The target is a DUF596 domain-containing protein, and the sequence used here may be just one domain of it. Its binding site spans helices and neighbouring loops, mixing aromatic and methionine side chains with polar and acidic ones.

Target sequence: MVTDAEYKMVVEHAKTQALDGLWAYIAPEMLPSKRVISEDFSFKERKRLFFWFLEKLLTEGKLRLAKHGKFLEGTINEQLQSFYSVFPKTEEELIEQFWFFDEACPGGAVWVLEDGSLEWT

The starting design, a 66-residue minibinder with two helices: GKSKIDFTKFDIDGFQKKIALTRKYMRETPDRGSDRYLALEDRLRYGQQLLAKAQAKLAALEAAAQ

Co-folded model of the target and the binder:
């Protein structure tokens, strides 16, 4: 999906940010391997990358998802499906990434830091 | 490639834009007791905390580069 260098860059700089920060760092201009993409493919590809990062970070235990101060229940796959089912279909529907803070969004980021402490966003 | 300073400036720019947008939506939400307005206030506080942290990080990185 991305190079190892790109993966490390995105995770390093998105860590401790809300999910809109993760979305910001997977833009084509931030990812040399993705700079030449059609507009339609660009949003679809970015959405695919976003869910790939979510799955990987959740699986690696670096990230958890929470809403209203409570961790989301269910398996990682169930949480991802819940997220995917309501994720906007167009960039306009992200409302300049404010959607990540909207009630329609199933959860926000809680980062699990190297010392095991939690960073709630 | 981008430096640590470049990435921190990217973050600062993004946080400033998000803060400005949050303030715009707050101005457009006349019921200041509403759940929507209170959520926007929370987002503003969060954005301001991130901005301050990034600005402090930038200052430290620039001092270390001297």

All structures and effects on binding are computed, not measured. Each step makes one mutation in the current lead, which is the best design so far.

## Step 1: L21K

The sequence containing L21K is predicted to bind far more loosely than the start. Leu21, on the binder's first helix, rests against target Glu96 and Phe98, whereas the lysine variant has no reliable bound arrangement. A charge is probably a poor exchange for nonpolar contact with the ring.

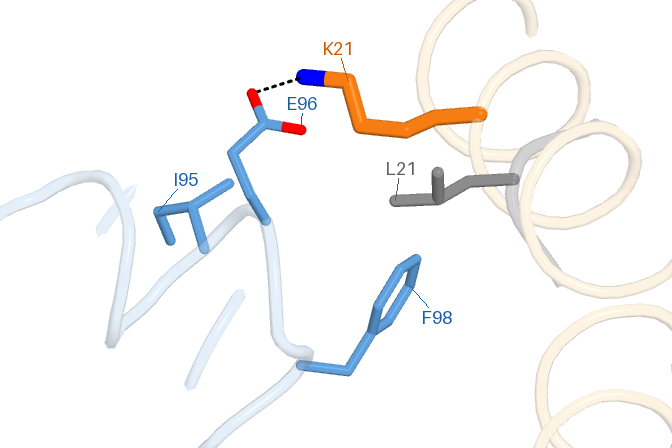
L21K beside target Ile95, Glu96 and Phe98, with the old side chain gray, the new one orange and target residues blue. Each close-up shows one of several predicted models, with close polar atoms joined by dashes; the text goes by what most predictions agree on, which may be fewer bonds.

## Step 2: F15Y

With F15Y, the predicted affinity falls. Binder Phe15 lies against target Gln17, and the tyrosine variant cannot be placed with confidence. The only addition is a hydroxyl, which may lack room or a hydrogen-bond partner.

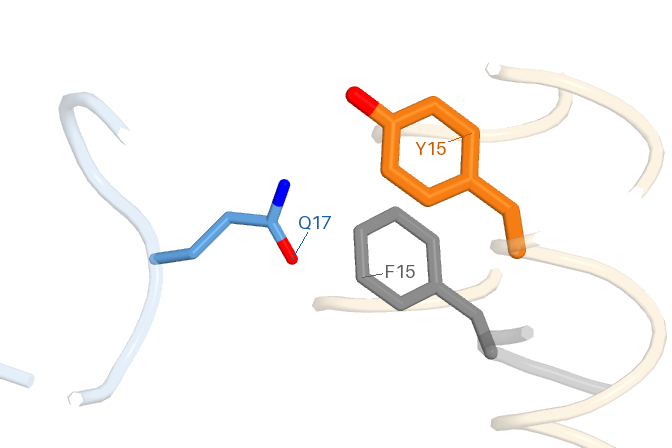
F15Y beside target Gln17.

## Step 3: L21I

The expected affinity for L21I is essentially unaltered, so the lead keeps leucine. Isoleucine meets the same target residues, Glu96 and Phe98, suggesting that nonpolar bulk matters more here than where the side chain branches.

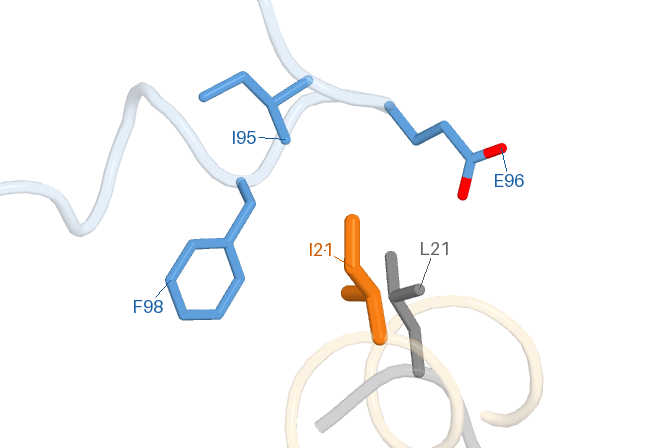
L21I with target Ile95, Glu96 and Phe98.

## Step 4: F7Q

The sequence containing F7Q is modelled as binding much more loosely. Binder Phe7 nestles among target Met9, His13, Tyr25 and Met30, and its backbone hydrogen-bonds to that tyrosine. Glutamine yields no dependable complex, probably because a flexible amide cannot replace a broad nonpolar ring.

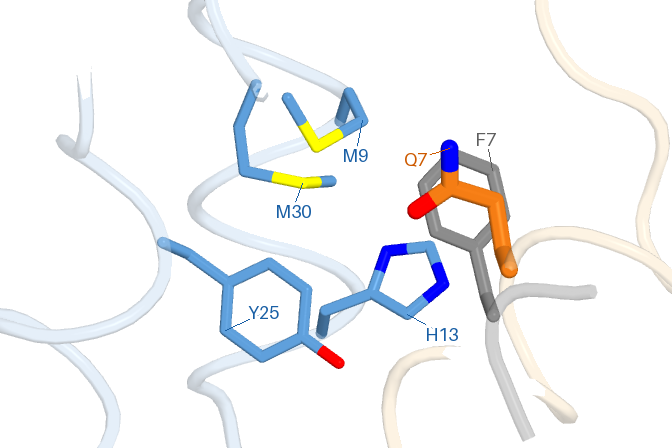
F7Q among target Met9, His13, Tyr25 and Met30.

## Step 5: F7P

With F7P, the computed affinity drops, and the binder's placement becomes uncertain. Proline removes the aromatic ring and the backbone NH, which may disturb the hydrogen bond to target Tyr25. The contacts do not explain why it costs less than glutamine.

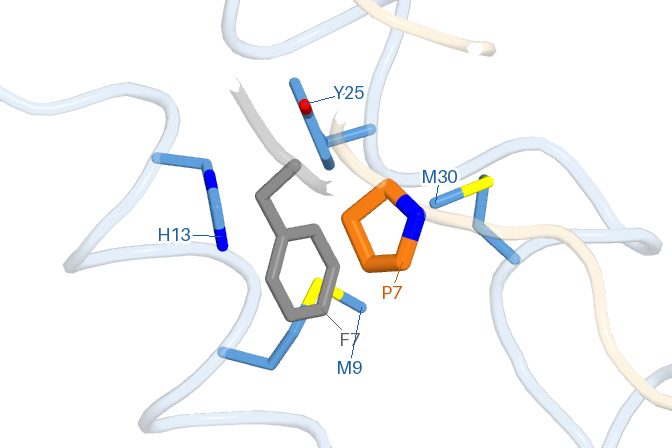
F7P among target Met9, His13, Tyr25 and Met30.

## Step 6: F10L

Predicted affinity for F10L is severely compromised. Binder Phe10 sits one helical turn from Phe7 and covers target Ala24, Tyr25 and Met30. Leucine gives no trustworthy fit despite being hydrophobic, perhaps because it lacks the ring's reach and flat face.

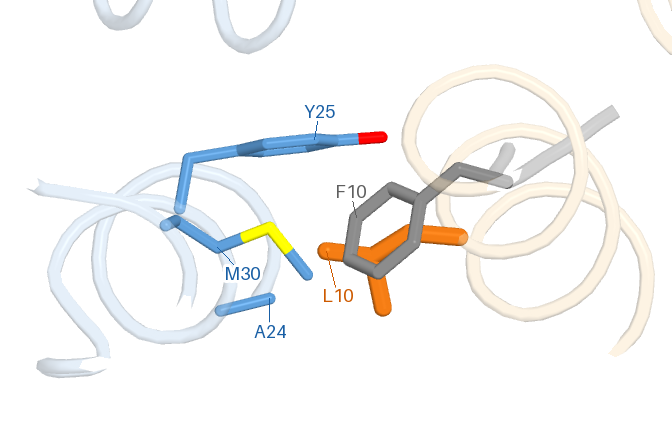
F10L against target Ala24, Tyr25 and Met30.

## Step 7: F10W

The sequence containing F10W is expected to bind more loosely, and its contacts cannot be assigned reliably. The loss is smaller than with leucine, so the patch under binder Phe10 seems to favor an aromatic ring while accommodating the larger indole poorly.

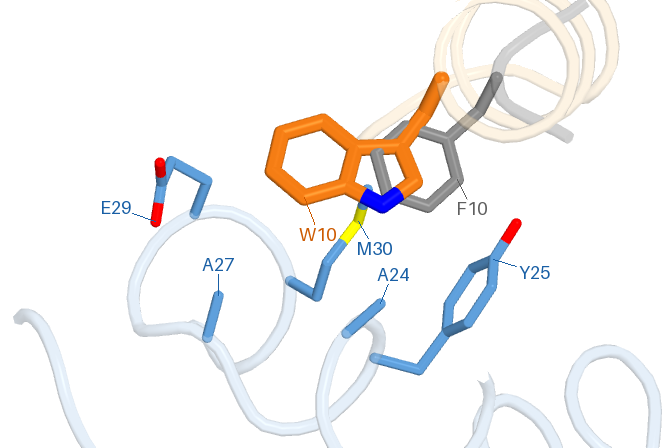
F10W with target Ala24, Tyr25, Ala27, Glu29 and Met30.

## Step 8: L21E

With L21E, the modelled affinity falls sharply, leaving no convincing complex. Glutamate would put a negative charge where leucine touches target Phe98 and the acidic Glu96. Since both charges fare badly and isoleucine is tolerated, this position appears to need a nonpolar side chain.

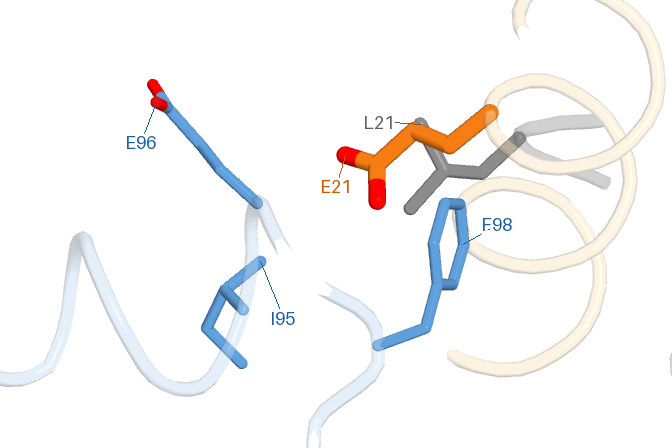
L21E beside target Ile95, Glu96 and Phe98.

## Step 9: K18L

Predicted affinity for K18L is improved, and this variant becomes the current lead. Binder Lys18 forms a salt bridge with target Asp20, while leucine lies against target Phe98 and Phe101. Covering these rings plausibly pays more than an ion pair that competes with water.

Elsewhere, binder Tyr25 gains contact with target Glu96 and a hydrogen bond to its backbone, and binder Arg43 reaches target Phe98. Binder Tyr46 loses contact with target Thr121.

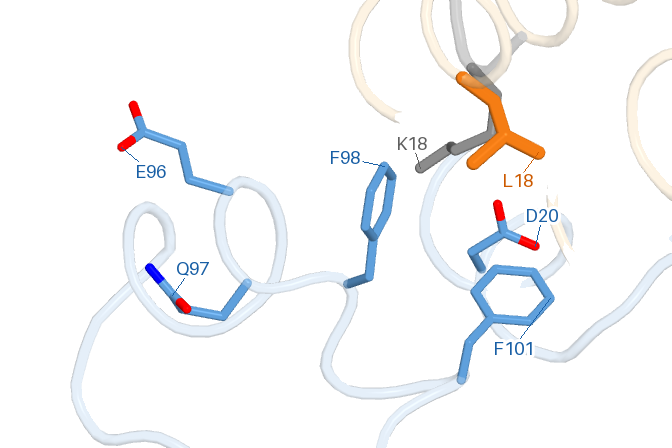
K18L with target Asp20, Glu96, Gln97, Phe98 and Phe101.

## Step 10: K4E

The sequence containing K4E is predicted to bind more tightly, so the mutation is carried forward with K18L. Binder Lys4 has no lasting partner, but glutamate hydrogen-bonds to target His13. That added bond probably accounts for the gain, although binder Tyr25 no longer packs against target Glu96.

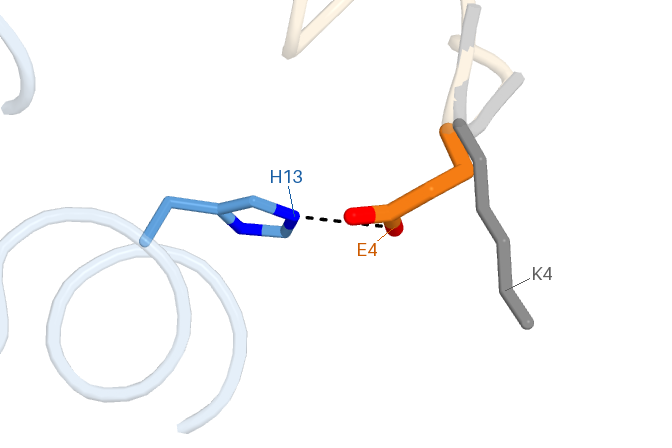
K4E beside target His13.

## Step 11: L50I

With L50I, the computed affinity stays about where it was, and the lead is unchanged. Leu50, on the binder's second helix, only grazes target Thr16 and Gln17, and isoleucine just brushes Thr16. Such marginal contact probably leaves little to gain or lose by this swap.

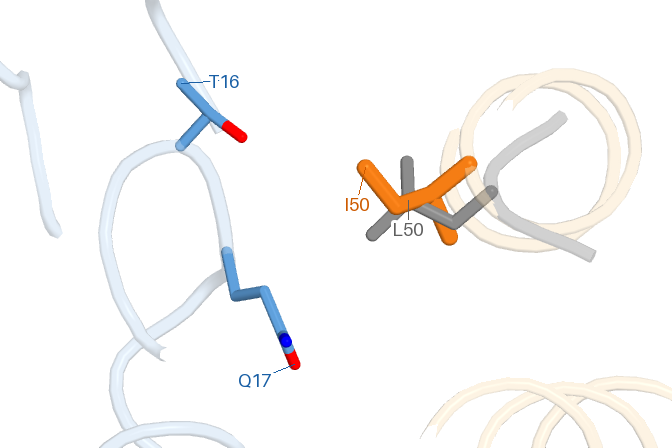
L50I near target Thr16 and Gln17.

## Step 12: F7Y

Expected affinity for F7Y is about the same, so Phe7 stays. Tyrosine preserves the packing against target Met9, His13, Tyr25 and Met30, along with the backbone hydrogen bond. The shared ring seems to do the work, with the hydroxyl tolerated here as it is not at binder position 15.

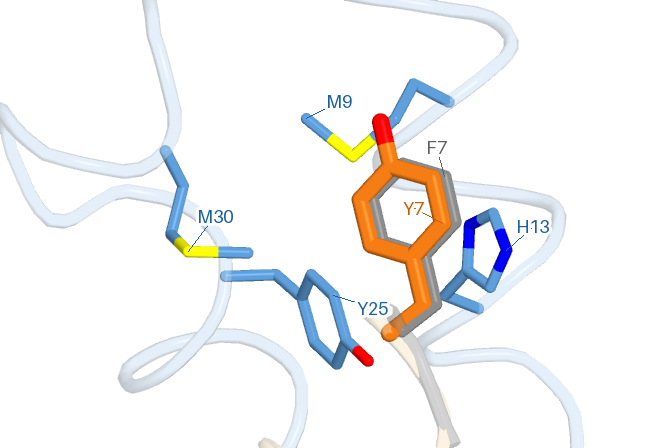
F7Y among target Met9, His13, Tyr25 and Met30.

## Step 13: D11H

The sequence containing D11H is modelled as binding far more loosely. Binder Asp11 hydrogen-bonds to target Gln17 and Tyr25 and also leans on that tyrosine. The histidine variant has no well-defined binding mode, plausibly because its bulkier ring cannot reproduce the carboxylate's bonding geometry.

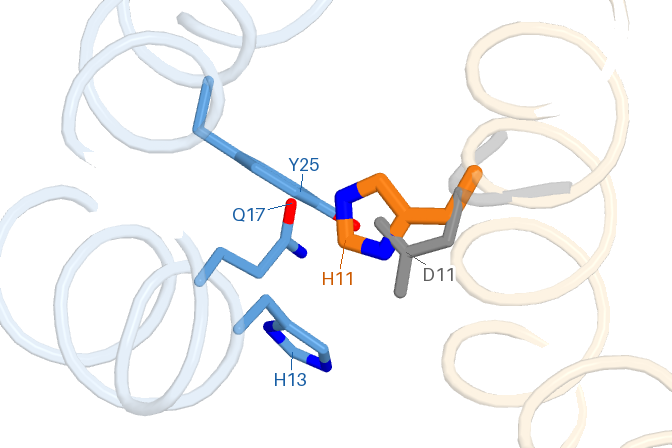
D11H, with the variant laid onto the earlier design's pose, near target His13, Gln17 and Tyr25.

## Step 14: F7I

With F7I, the predicted affinity drops steeply, and no reliable fit emerges. Isoleucine is nonpolar, but its short, branched shape probably cannot span the target cluster around binder Phe7. Of the replacements tried there, only the aromatic one holds up.

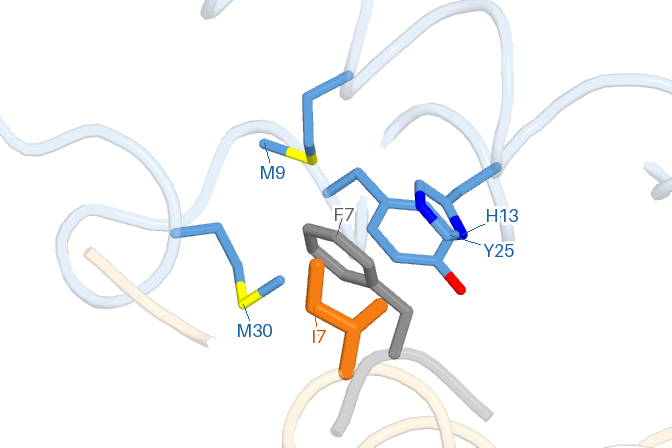
F7I among target Met9, His13, Tyr25 and Met30.

## Step 15: Y46M

Computed affinity for Y46M is heavily compromised. In the lead, binder Tyr46 hydrogen-bonds to the backbone of target Ala18 and presses against Ala18 and Phe101. Methionine leaves the complex uncertain. It removes both hydroxyl and ring, so either loss could be responsible.

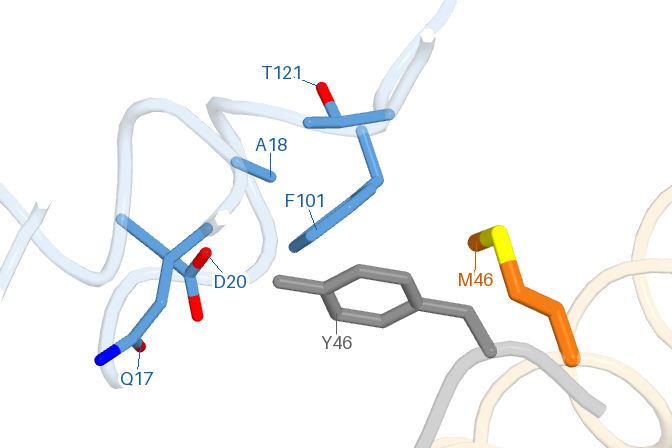
Y46M with target Gln17, Ala18, Asp20, Phe101 and Thr121.

## Step 16: Q49R

The sequence containing Q49R is expected to bind more tightly and becomes the current lead. Binder Gln49 makes no consistent contact, whereas arginine forms a salt bridge with target Glu119. Its length and positive charge likely let the second helix extend the interface.

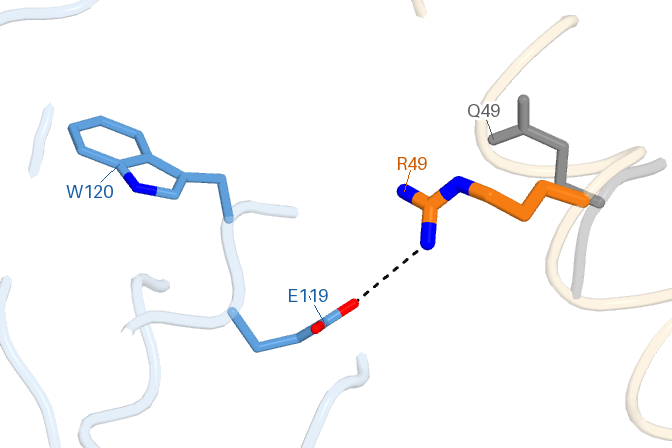
Q49R beside target Glu119 and Trp120.

## Step 17: L40Y

With L40Y, the modelled affinity holds roughly level, and leucine is retained. Binder Leu40 sits against target Phe98, which tyrosine only skims. The lighter contact may matter little because several other binder residues also cover that ring.

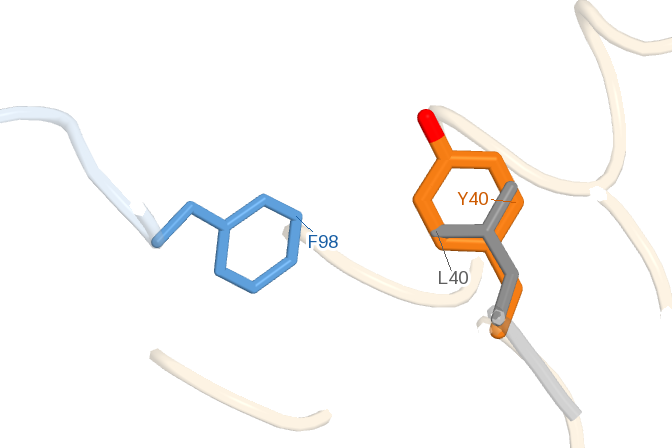
L40Y beside target Phe98.

## The resulting design

The best design overall carries K4E/K18L/Q49R. It is predicted to bind far more tightly than the start, with a confidently modelled interface.

Final sequence: GKSEIDFTKFDIDGFQKLIALTRKYMRETPDRGSDRYLALEDRLRYGQRLLAKAQAKLAALEAAAQ

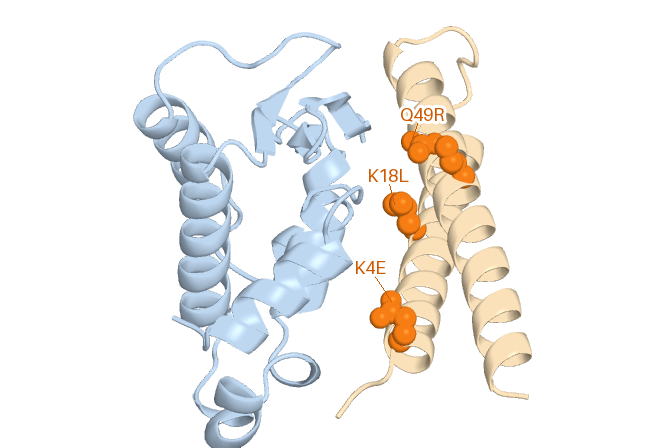
The whole final complex, with the target pale blue, the binder pale orange and side chains that differ from the start as orange spheres.

## What this target wants from a binder

The predictions favor covering two hydrophobic patches. Around target Tyr25 and Met30, they call for phenylalanine or tyrosine at binder position 7 and phenylalanine at 10. Around target Phe98 and Phe101, they prefer leucine at binder position 18 and leucine or isoleucine at 21, with binder Tyr25, Leu40 and Arg43 adding contact.

They also favor keeping binder Asp11 for its hydrogen bonds to target Gln17 and Tyr25, binder Phe15 against target Gln17, and binder Tyr46 at the backbone of target Ala18. Binder Glu4 and Arg49 add polar links to target His13 and Glu119, respectively, although Glu4 ends up near the like charge of target Glu12. Binder positions 40 and 50 each tolerate the one swap tried.

The changes to avoid in the binder, according to the predictions, are a nonaromatic residue at 7, a smaller or larger side chain at 10, histidine at 11, a hydroxyl at 15, either charge at 21 and methionine at 46.